# Minibinder substitutions against a Mycobacteriales polyketide cyclase / dehydrase and lipid transport protein

Target sequence: MNRVSKVTLTTELPIPAETAAALARKPELMRHVLSPVLRTYRLDVPERIEVGTQGSARFWWFGVIPAWTHHLTIKRLEPTEIYTNEHGGPVRTWNHRLTFEPIDERSCRYTDEIETDDGLHGLLTRAFVRLMFRHRHRRWRKLAQILR

Starting binder: MKLSIKELEEEIVKIFKEIADYLAKKKGVKTELKIAKMPNYFVIMLQVYKGGKLENLFIVPFKRDPEGAEEALKEVKKIKEKVFK

Predicted structure:
């Protein structure tokens, strides 16, 4: 029985698509947008990423309660698309696509698309993913507004 | 003698301004330096335009603690060396 779930969230950012895509490739950006809900004290990620790059981070809820060790592999890096395979935590597998579509020269539409193999917990998994990415998008919008 | 986080951030900004000034001297090149100072995170970036098109983009985000700022300073110095070579 195939139990793949898909969650899609879209937001608009007041920064160029190329700028947003470059920010998304920075490991410190991931740390920023997950904070304060999920924090890591160590990112095991190469400074420069490319297709095939593997990274990991031990996550802590609000910096104090152990959560899980998250792993990712970069599968695709294009000017307006990042695709990763991830695992760890309450979701067994994550296939994560980030896309950045220009709205104009100074703004873009940012979409996160997450495919999960969540087994018996489909609804809870989708709710968890949706809440986490709403939080990440809020942090993205705040950062982008400052950087516009 | 260790620099404070504030002093490290000022040095990072200073080096980025040096890079921006150097690149802006080149024909047809315009630079935009942008900084986001948030409580726990600092992002500095330099957008480099040539002929109206975005040609280069340098971005250094870091956590605003001694370790993060020191690592960011090292990265910014590497960028400077690469640009000024």
């Amino acid at each position: 029985m195939n139990r793949v779930s898909k969650v899609t969230l879209t937001t608009e950012l007041p920064i160029p698509a190329e700028t947003a895509a470059a920010l998304a490739r920075k490991p410190e950006l991931m740390r920023h947008v997950l904070s304060p809900v999920l924090r890591t004290y160590r990112l095991d990620v190469p400074e420069r990423i490319e297709v095939g790059t593997q990274g990991s981070a031990r996550f802590w809820w609000f910096g104090v309660i152990p959560a899980w060790t998250h792993h990712l592999t970069i599968k695709r890096l294009e000017p307006t698309e990042i695709y990763t395979n991830e695992h760890g935590g309450p979701v067994r597998t994550w296939n994560h696509r980030l896309t950045f579509e220009p709205i104009d020269e100074r703004s873009c539409r940012y979409t996160d698309e997450i495919e999960t193999d969540d087994g018996l917990h489909g609804l809870l998994t989708r709710a968890f993913v949706r809440l986490m990415f709403r939080h990440r998008h809020r942090r993205w919008r705040k950062l982008a507004q400052i950087l516009r | 003698m260790k620099l404070s986080i504030k002093e490290l951030e000022e040095e990072i900004v200073k080096i980025f301004k040096e890079i921006a000034d150097y690149l802006a001297k080149k024909k047809g090149v315009k630079t935009e330096l942008k900084i986001a100072k948030m409580p726990n995170y600092f992002v500095i970036m330099l957008q480099v335009y040539k002929g109206g098109k975005l040609e280069n983009l340098f971005i250094v985000p870091f956590k605003r603690d001694p370790e993060g700022a020191e690592e960011a300073l090292k990265e910014v110095k590497k960028i400077k060396e690469k640009v000024f070579k």

All structures and binding effects were predicted by a computer model and judged by its score, with nothing measured.

## 1. L54→F

L54→F, in the binder's third strand, was far inferior to the starting design by the score. Leucine had only grazed target E18 and T19, and with phenylalanine the model found no reliable binding arrangement. Such light contacts did not explain so large a drop.

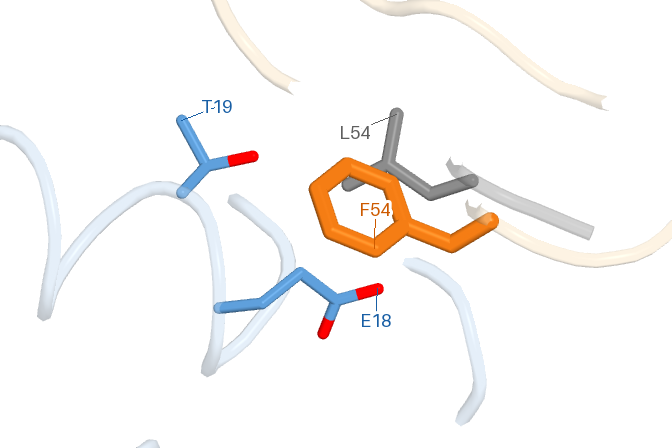
L54→F near target E18 and T19, with the old side chain in gray, the new one in orange and target residues in blue. The close-ups each come from a single predicted structure, whose polar contacts are dashed; the text goes by what most predictions agree on, which may be fewer bonds.

## 2. D65→E

The score was essentially unchanged by D65→E. Neither acid made a lasting contact with the target from this binder loop. Elsewhere, binder K34 gained a hydrogen bond to the backbone of target R148, and binder K63 no longer sat near the like charge of target R39, to no net benefit. The starting design remained the current lead.

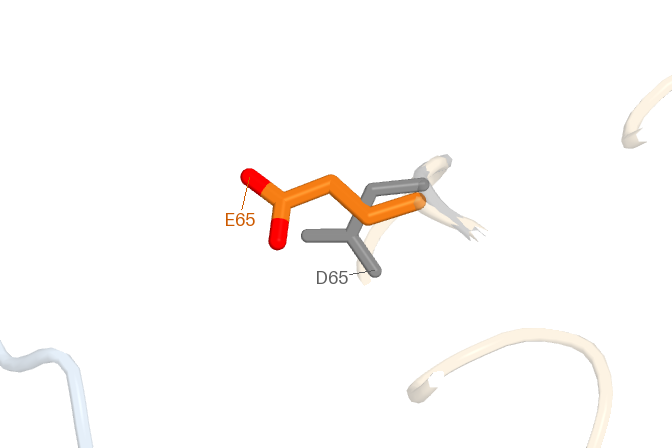
D65→E, with no target residue close enough to be drawn.

## 3. Q47→D

Q47→D, in the second strand, gave a far inferior mutant. Glutamine had hydrogen-bonded to target T19, whereas the mutant could not be placed with confidence. Aspartate is shorter, charged and poorly suited to strands, so it may have missed T19 or unsettled the sheet.

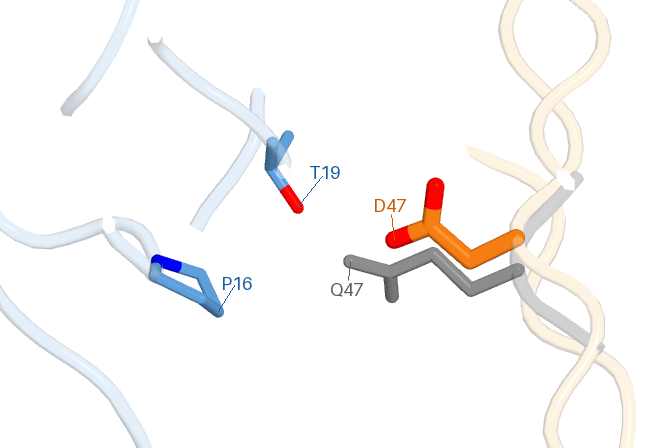
Q47→D beside target P16 and T19.

## 4. L57→W

By the score, L57→W fell far below the current lead. The third-strand leucine had rested against T19 and A22 on a target helix, and tryptophan left the binding mode uncertain. Its large, rigid ring probably did not fit where the sheet lay against these small residues.

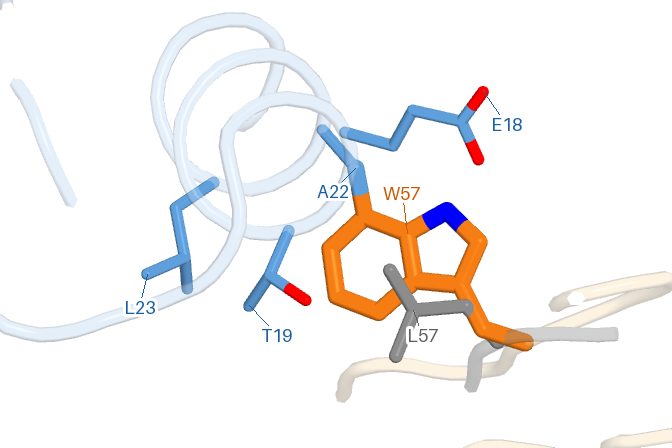
L57→W with target E18, T19, A22 and L23.

## 5. K34→Y and N40→Q

Together, K34→Y and N40→Q were markedly inferior. On the first strand, K34 had lain against target L147 and R148, despite the nearby positive charge of target R106. N40, in a loop, had only brushed target R39. No dependable complex emerged. Losing the flexible lysine was the likelier cause, but neither substitution was tested alone.

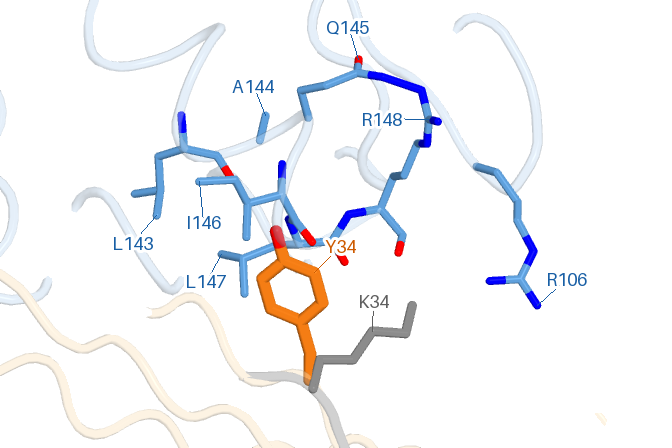
K34→Y, with the mutant laid onto the earlier design's pose, near target R106 and L143 through R148.

## 6. Y41→F and I59→L

The mutant carrying Y41→F and I59→L was far superior by the score and became the current lead. In the second strand, Y41 had contacted target R31 and H32 and hydrogen-bonded to the R31 backbone. F41 gave up that bond and settled against target E28, L29, H32 and L143. Without its hydroxyl, the ring may have been better suited to the nonpolar surface of those leucines.

In the third strand, L59 kept isoleucine's contacts with target A22 and L23, and lay against target K26 instead of bonding to its backbone. Both positions thus traded a hydrogen bond for packing, although their separate contributions were unknown.

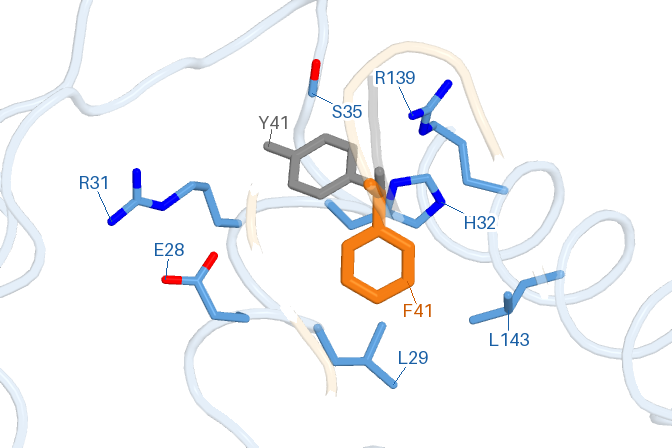
Y41→F among target E28, L29, R31, H32, S35, R139 and L143.

## 7. V43→I

V43→I, in the second strand, proved far inferior to the current lead. Valine had touched target L147, and isoleucine reached target L143 as well, while binder F41 lost its own contact with L143. In this arrangement, the extra methyl group may have competed with the ring for the same surface.

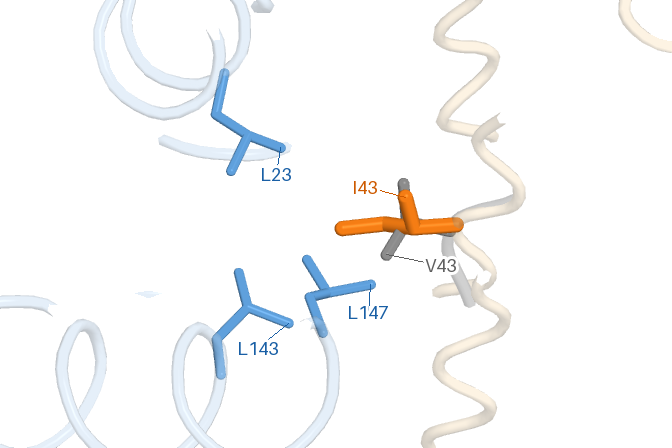
V43→I facing target L23, L143 and L147.

## 8. A36→V

A steep decline followed A36→V, leaving it far inferior. The first-strand alanine had sat against target I146 and L147, and with valine the model had no convincing placement for the binder. A branched side chain may have held the strand too far from this target helix.

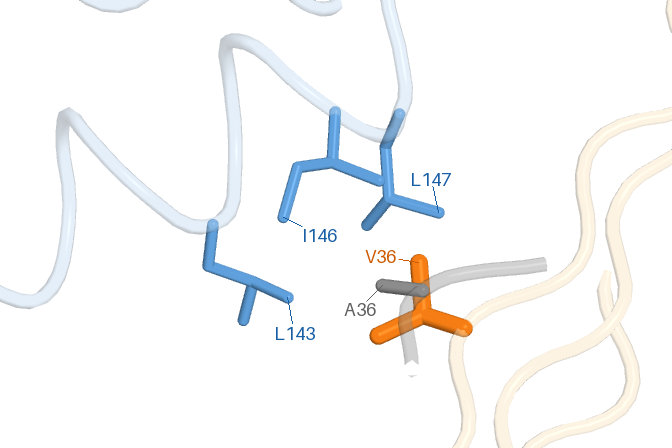
A36→V beside target L143, I146 and L147.

## 9. K34→G and I35→V

Combining K34→G with I35→V was also much inferior by the score. K34 had contacted target L147 and R148 and hydrogen-bonded to the L147 backbone, whereas glycine scarcely reached L147. Its first-strand neighbor, position 35, only skimmed target I146 and L147 with either side chain. A new contact between binder Q47 and target P16 did not compensate. Lost lysine contacts or a floppier strand were plausible causes, though I35→V could have contributed.

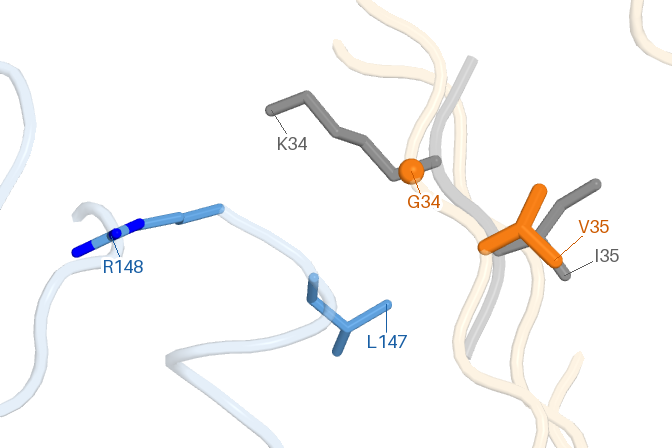
K34→G and I35→V near target L147 and R148.

## 10. M45→F

M45→F ranked as far inferior to the current lead. Both side chains reached from the second strand to target T19 and L147, and the only contact lost was between binder P61 and target E28. That hardly explained the drop, though flexible methionine may have fitted between the target helices better than a flat ring.

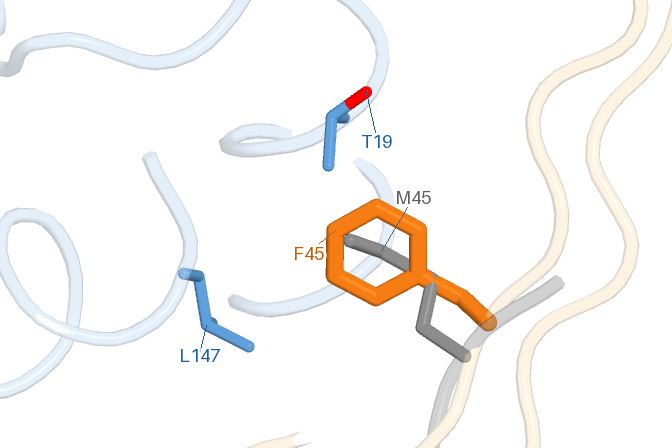
M45→F with target T19 and L147.

## 11. K34→N and F62→Y

The score rated K34→N with F62→Y far inferior, and the predicted complex was unreliable. Third-strand F62 had made only glancing contact with target E28, while K34 had engaged target L147 and R148. Asparagine may have been too short to replace lysine, but the tyrosine's effect was not separated out.

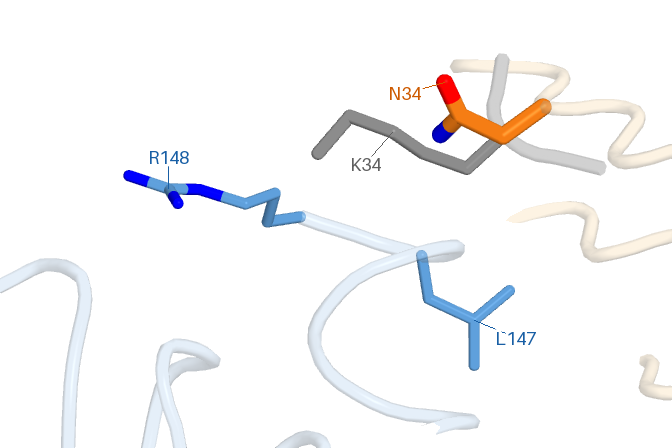
K34→N near target L147 and R148.

## 12. A36→M and F62→T

Pairing A36→M with F62→T produced a greatly inferior mutant with no trustworthy binding mode. Methionine, like valine, added bulk where alanine had met target I146 and L147, again suggesting limited room. F62 had little contact with the target, but removing its ring could have disturbed the binder's own fold.

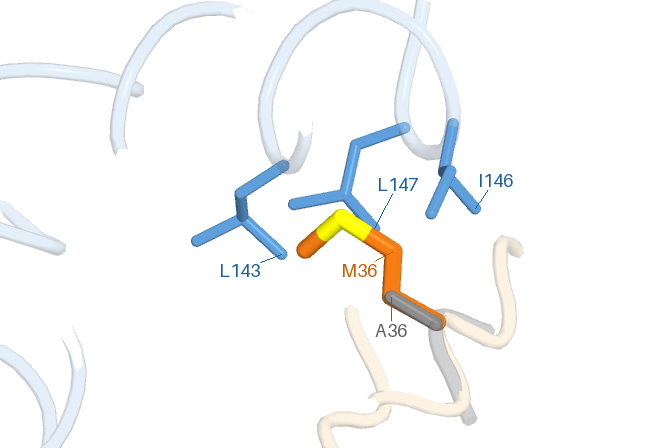
A36→M, with the mutant laid onto the earlier design's pose, beside target L143, I146 and L147.

## 13. M45→S and L54→Y

M45→S with L54→Y came out far inferior, and the binder's position was again uncertain. Small, polar serine probably could not cover target T19 and L147 as methionine had. L54 had merely grazed target E18, but an aromatic residue there had already fared badly in the first mutant, so either substitution could have been responsible.

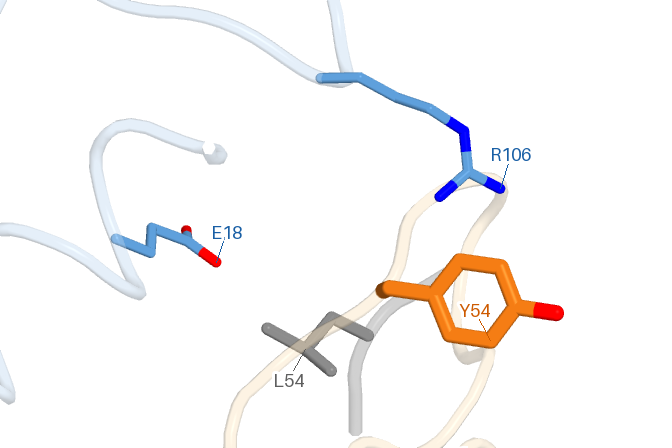
L54→Y, with the mutant laid onto the earlier design's pose, near target E18 and R106.

## 14. L59→E

Against the current lead, L59→E was far inferior. Leucine had covered target A22, L23 and K26. Glutamate kept the last two but lost A22 and formed no salt bridge with K26. Placing an unpaired charge against the nonpolar L23 was probably costly.

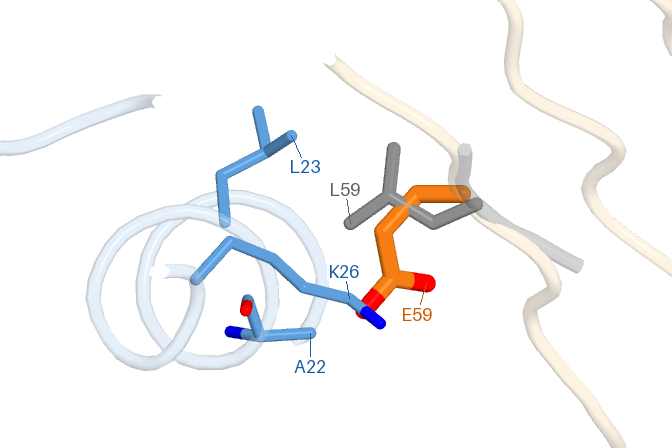
L59→E against target A22, L23 and K26.

## 15. P61→L

P61→L was superior by the score and became the current lead. The third-strand proline had contacted target K26 and E28, whereas leucine reached target H32 and L143, and the binder shifted on the target. Binder F41 gained target I146, M45 gained target L23, and L57 gained target A22. In exchange, binder A36 left target I146 and L147, and the salt bridge from binder E32 to target R106 broke.

Leucine probably helped by extending the nonpolar patch beside F41. It also restored a backbone NH, which may have suited the strand.

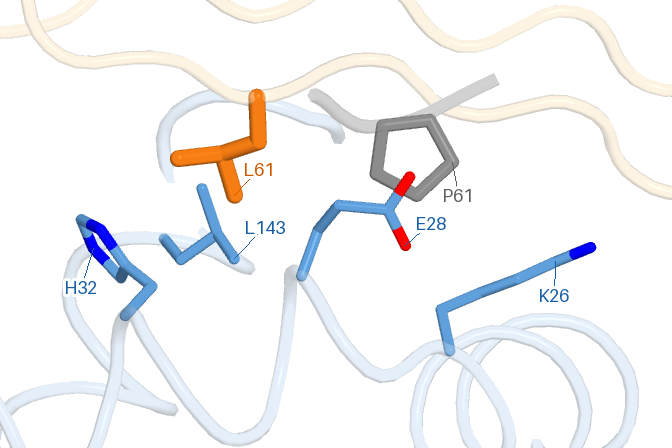
P61→L with target K26, E28, H32 and L143.

## 16. M1→S and V43→I

M1→S with V43→I was about level with the current lead, which was retained. The binder's first residue had no persistent target contact in either form. I43 added target L23 and L143 to valine's contact with L147, and the binder shifted again. Binder E32 regained target R106, A36 regained target L147, and M38 met target L143. However, binder F41 lost target L143 and I146, and M45 lost target L23.

As in mutant 7, isoleucine seemed to take L143 from F41. The milder result suggested that the L61 background accommodated this exchange.

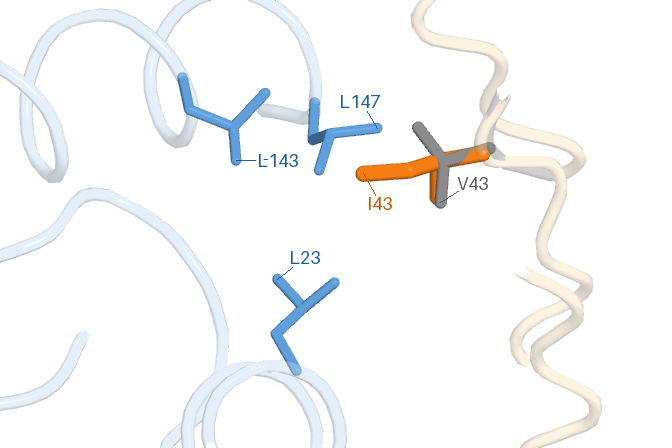
V43→I, with the old binder laid onto the new pose, facing target L23, L143 and L147.

## 17. V43→I and L54→F

The score barely distinguished V43→I with L54→F from the current lead, so neither substitution was kept. I43 again touched target L23, L143 and L147 in a shifted complex. F54 kept leucine's contact with target E18, added P16 and made a backbone hydrogen bond with target E105. Binder E32, A36 and M38 gained the same contacts as in mutant 16, while F41 lost target L143 and I146, and K34 lost its bond to the target L147 backbone. Both substitutions had been very costly in earlier designs, so their effects appeared to depend on the surrounding sequence and pose.

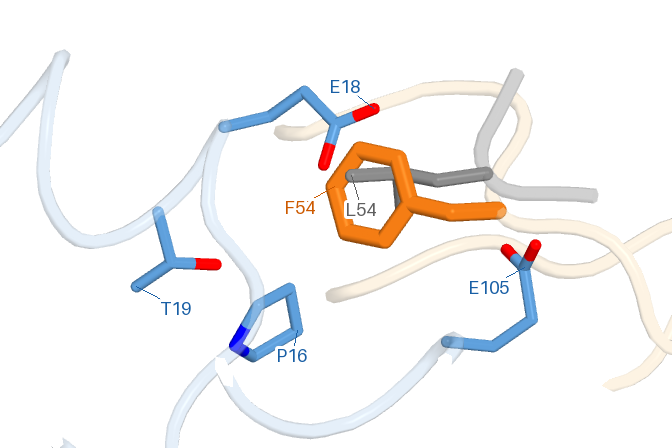
L54→F, with the old binder laid onto the new pose, near target P16, E18, T19 and E105.

## Final design

The best design was mutant 15, carrying Y41→F, I59→L and P61→L. It was far superior to the start by the score, and its interface was predicted with confidence.

Final sequence: MKLSIKELEEEIVKIFKEIADYLAKKKGVKTELKIAKMPNFFVIMLQVYKGGKLENLFLVLFKRDPEGAEEALKEVKKIKEKVFK

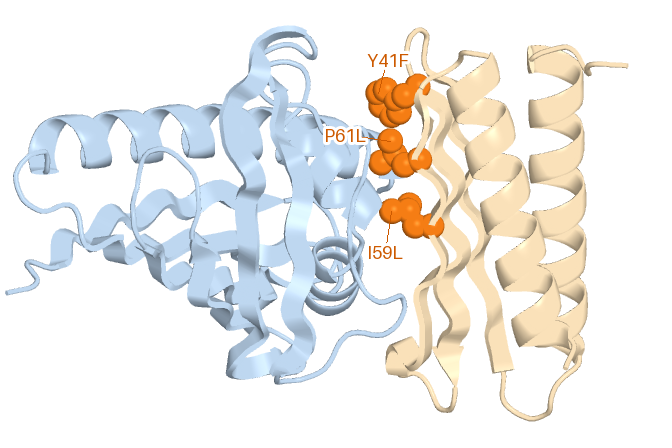
The final complex, with the target in pale blue, the binder in pale orange and the side chains changed by Y41→F, I59→L and P61→L as orange spheres.

## What the predictions favored

The predictions favored a nonpolar sheet face laid across the target's helices. Binder F41 and L61 shared target H32 and L143, with F41 and M38 covering target I146. Binder V43 and M45 met target L147, and M45, L57 and L59 converged on target L23. The preferred side chains were phenylalanine at 41, valine at 43, methionine at 45 and leucines at 57, 59 and 61, though F41 and L59 were only introduced together.

Polar contacts lined the edges. Binder K34 hydrogen-bonded to the backbone of target L147 and R148, and every mutant replacing it was far inferior, although each carried another substitution. Binder E71 and K82 formed salt bridges with target R31 and E47, but their importance was untested.

The predictions argued against enlarging A36, against phenylalanine at 45 or tryptophan at 57, and against the acidic substitutions Q47→D and L59→E. Isoleucine at 43 and phenylalanine at 54 were tolerated at best. Added bulk was favored at 61, where leucine reached the hydrophobic patch around target L143 and F41 kept its place there.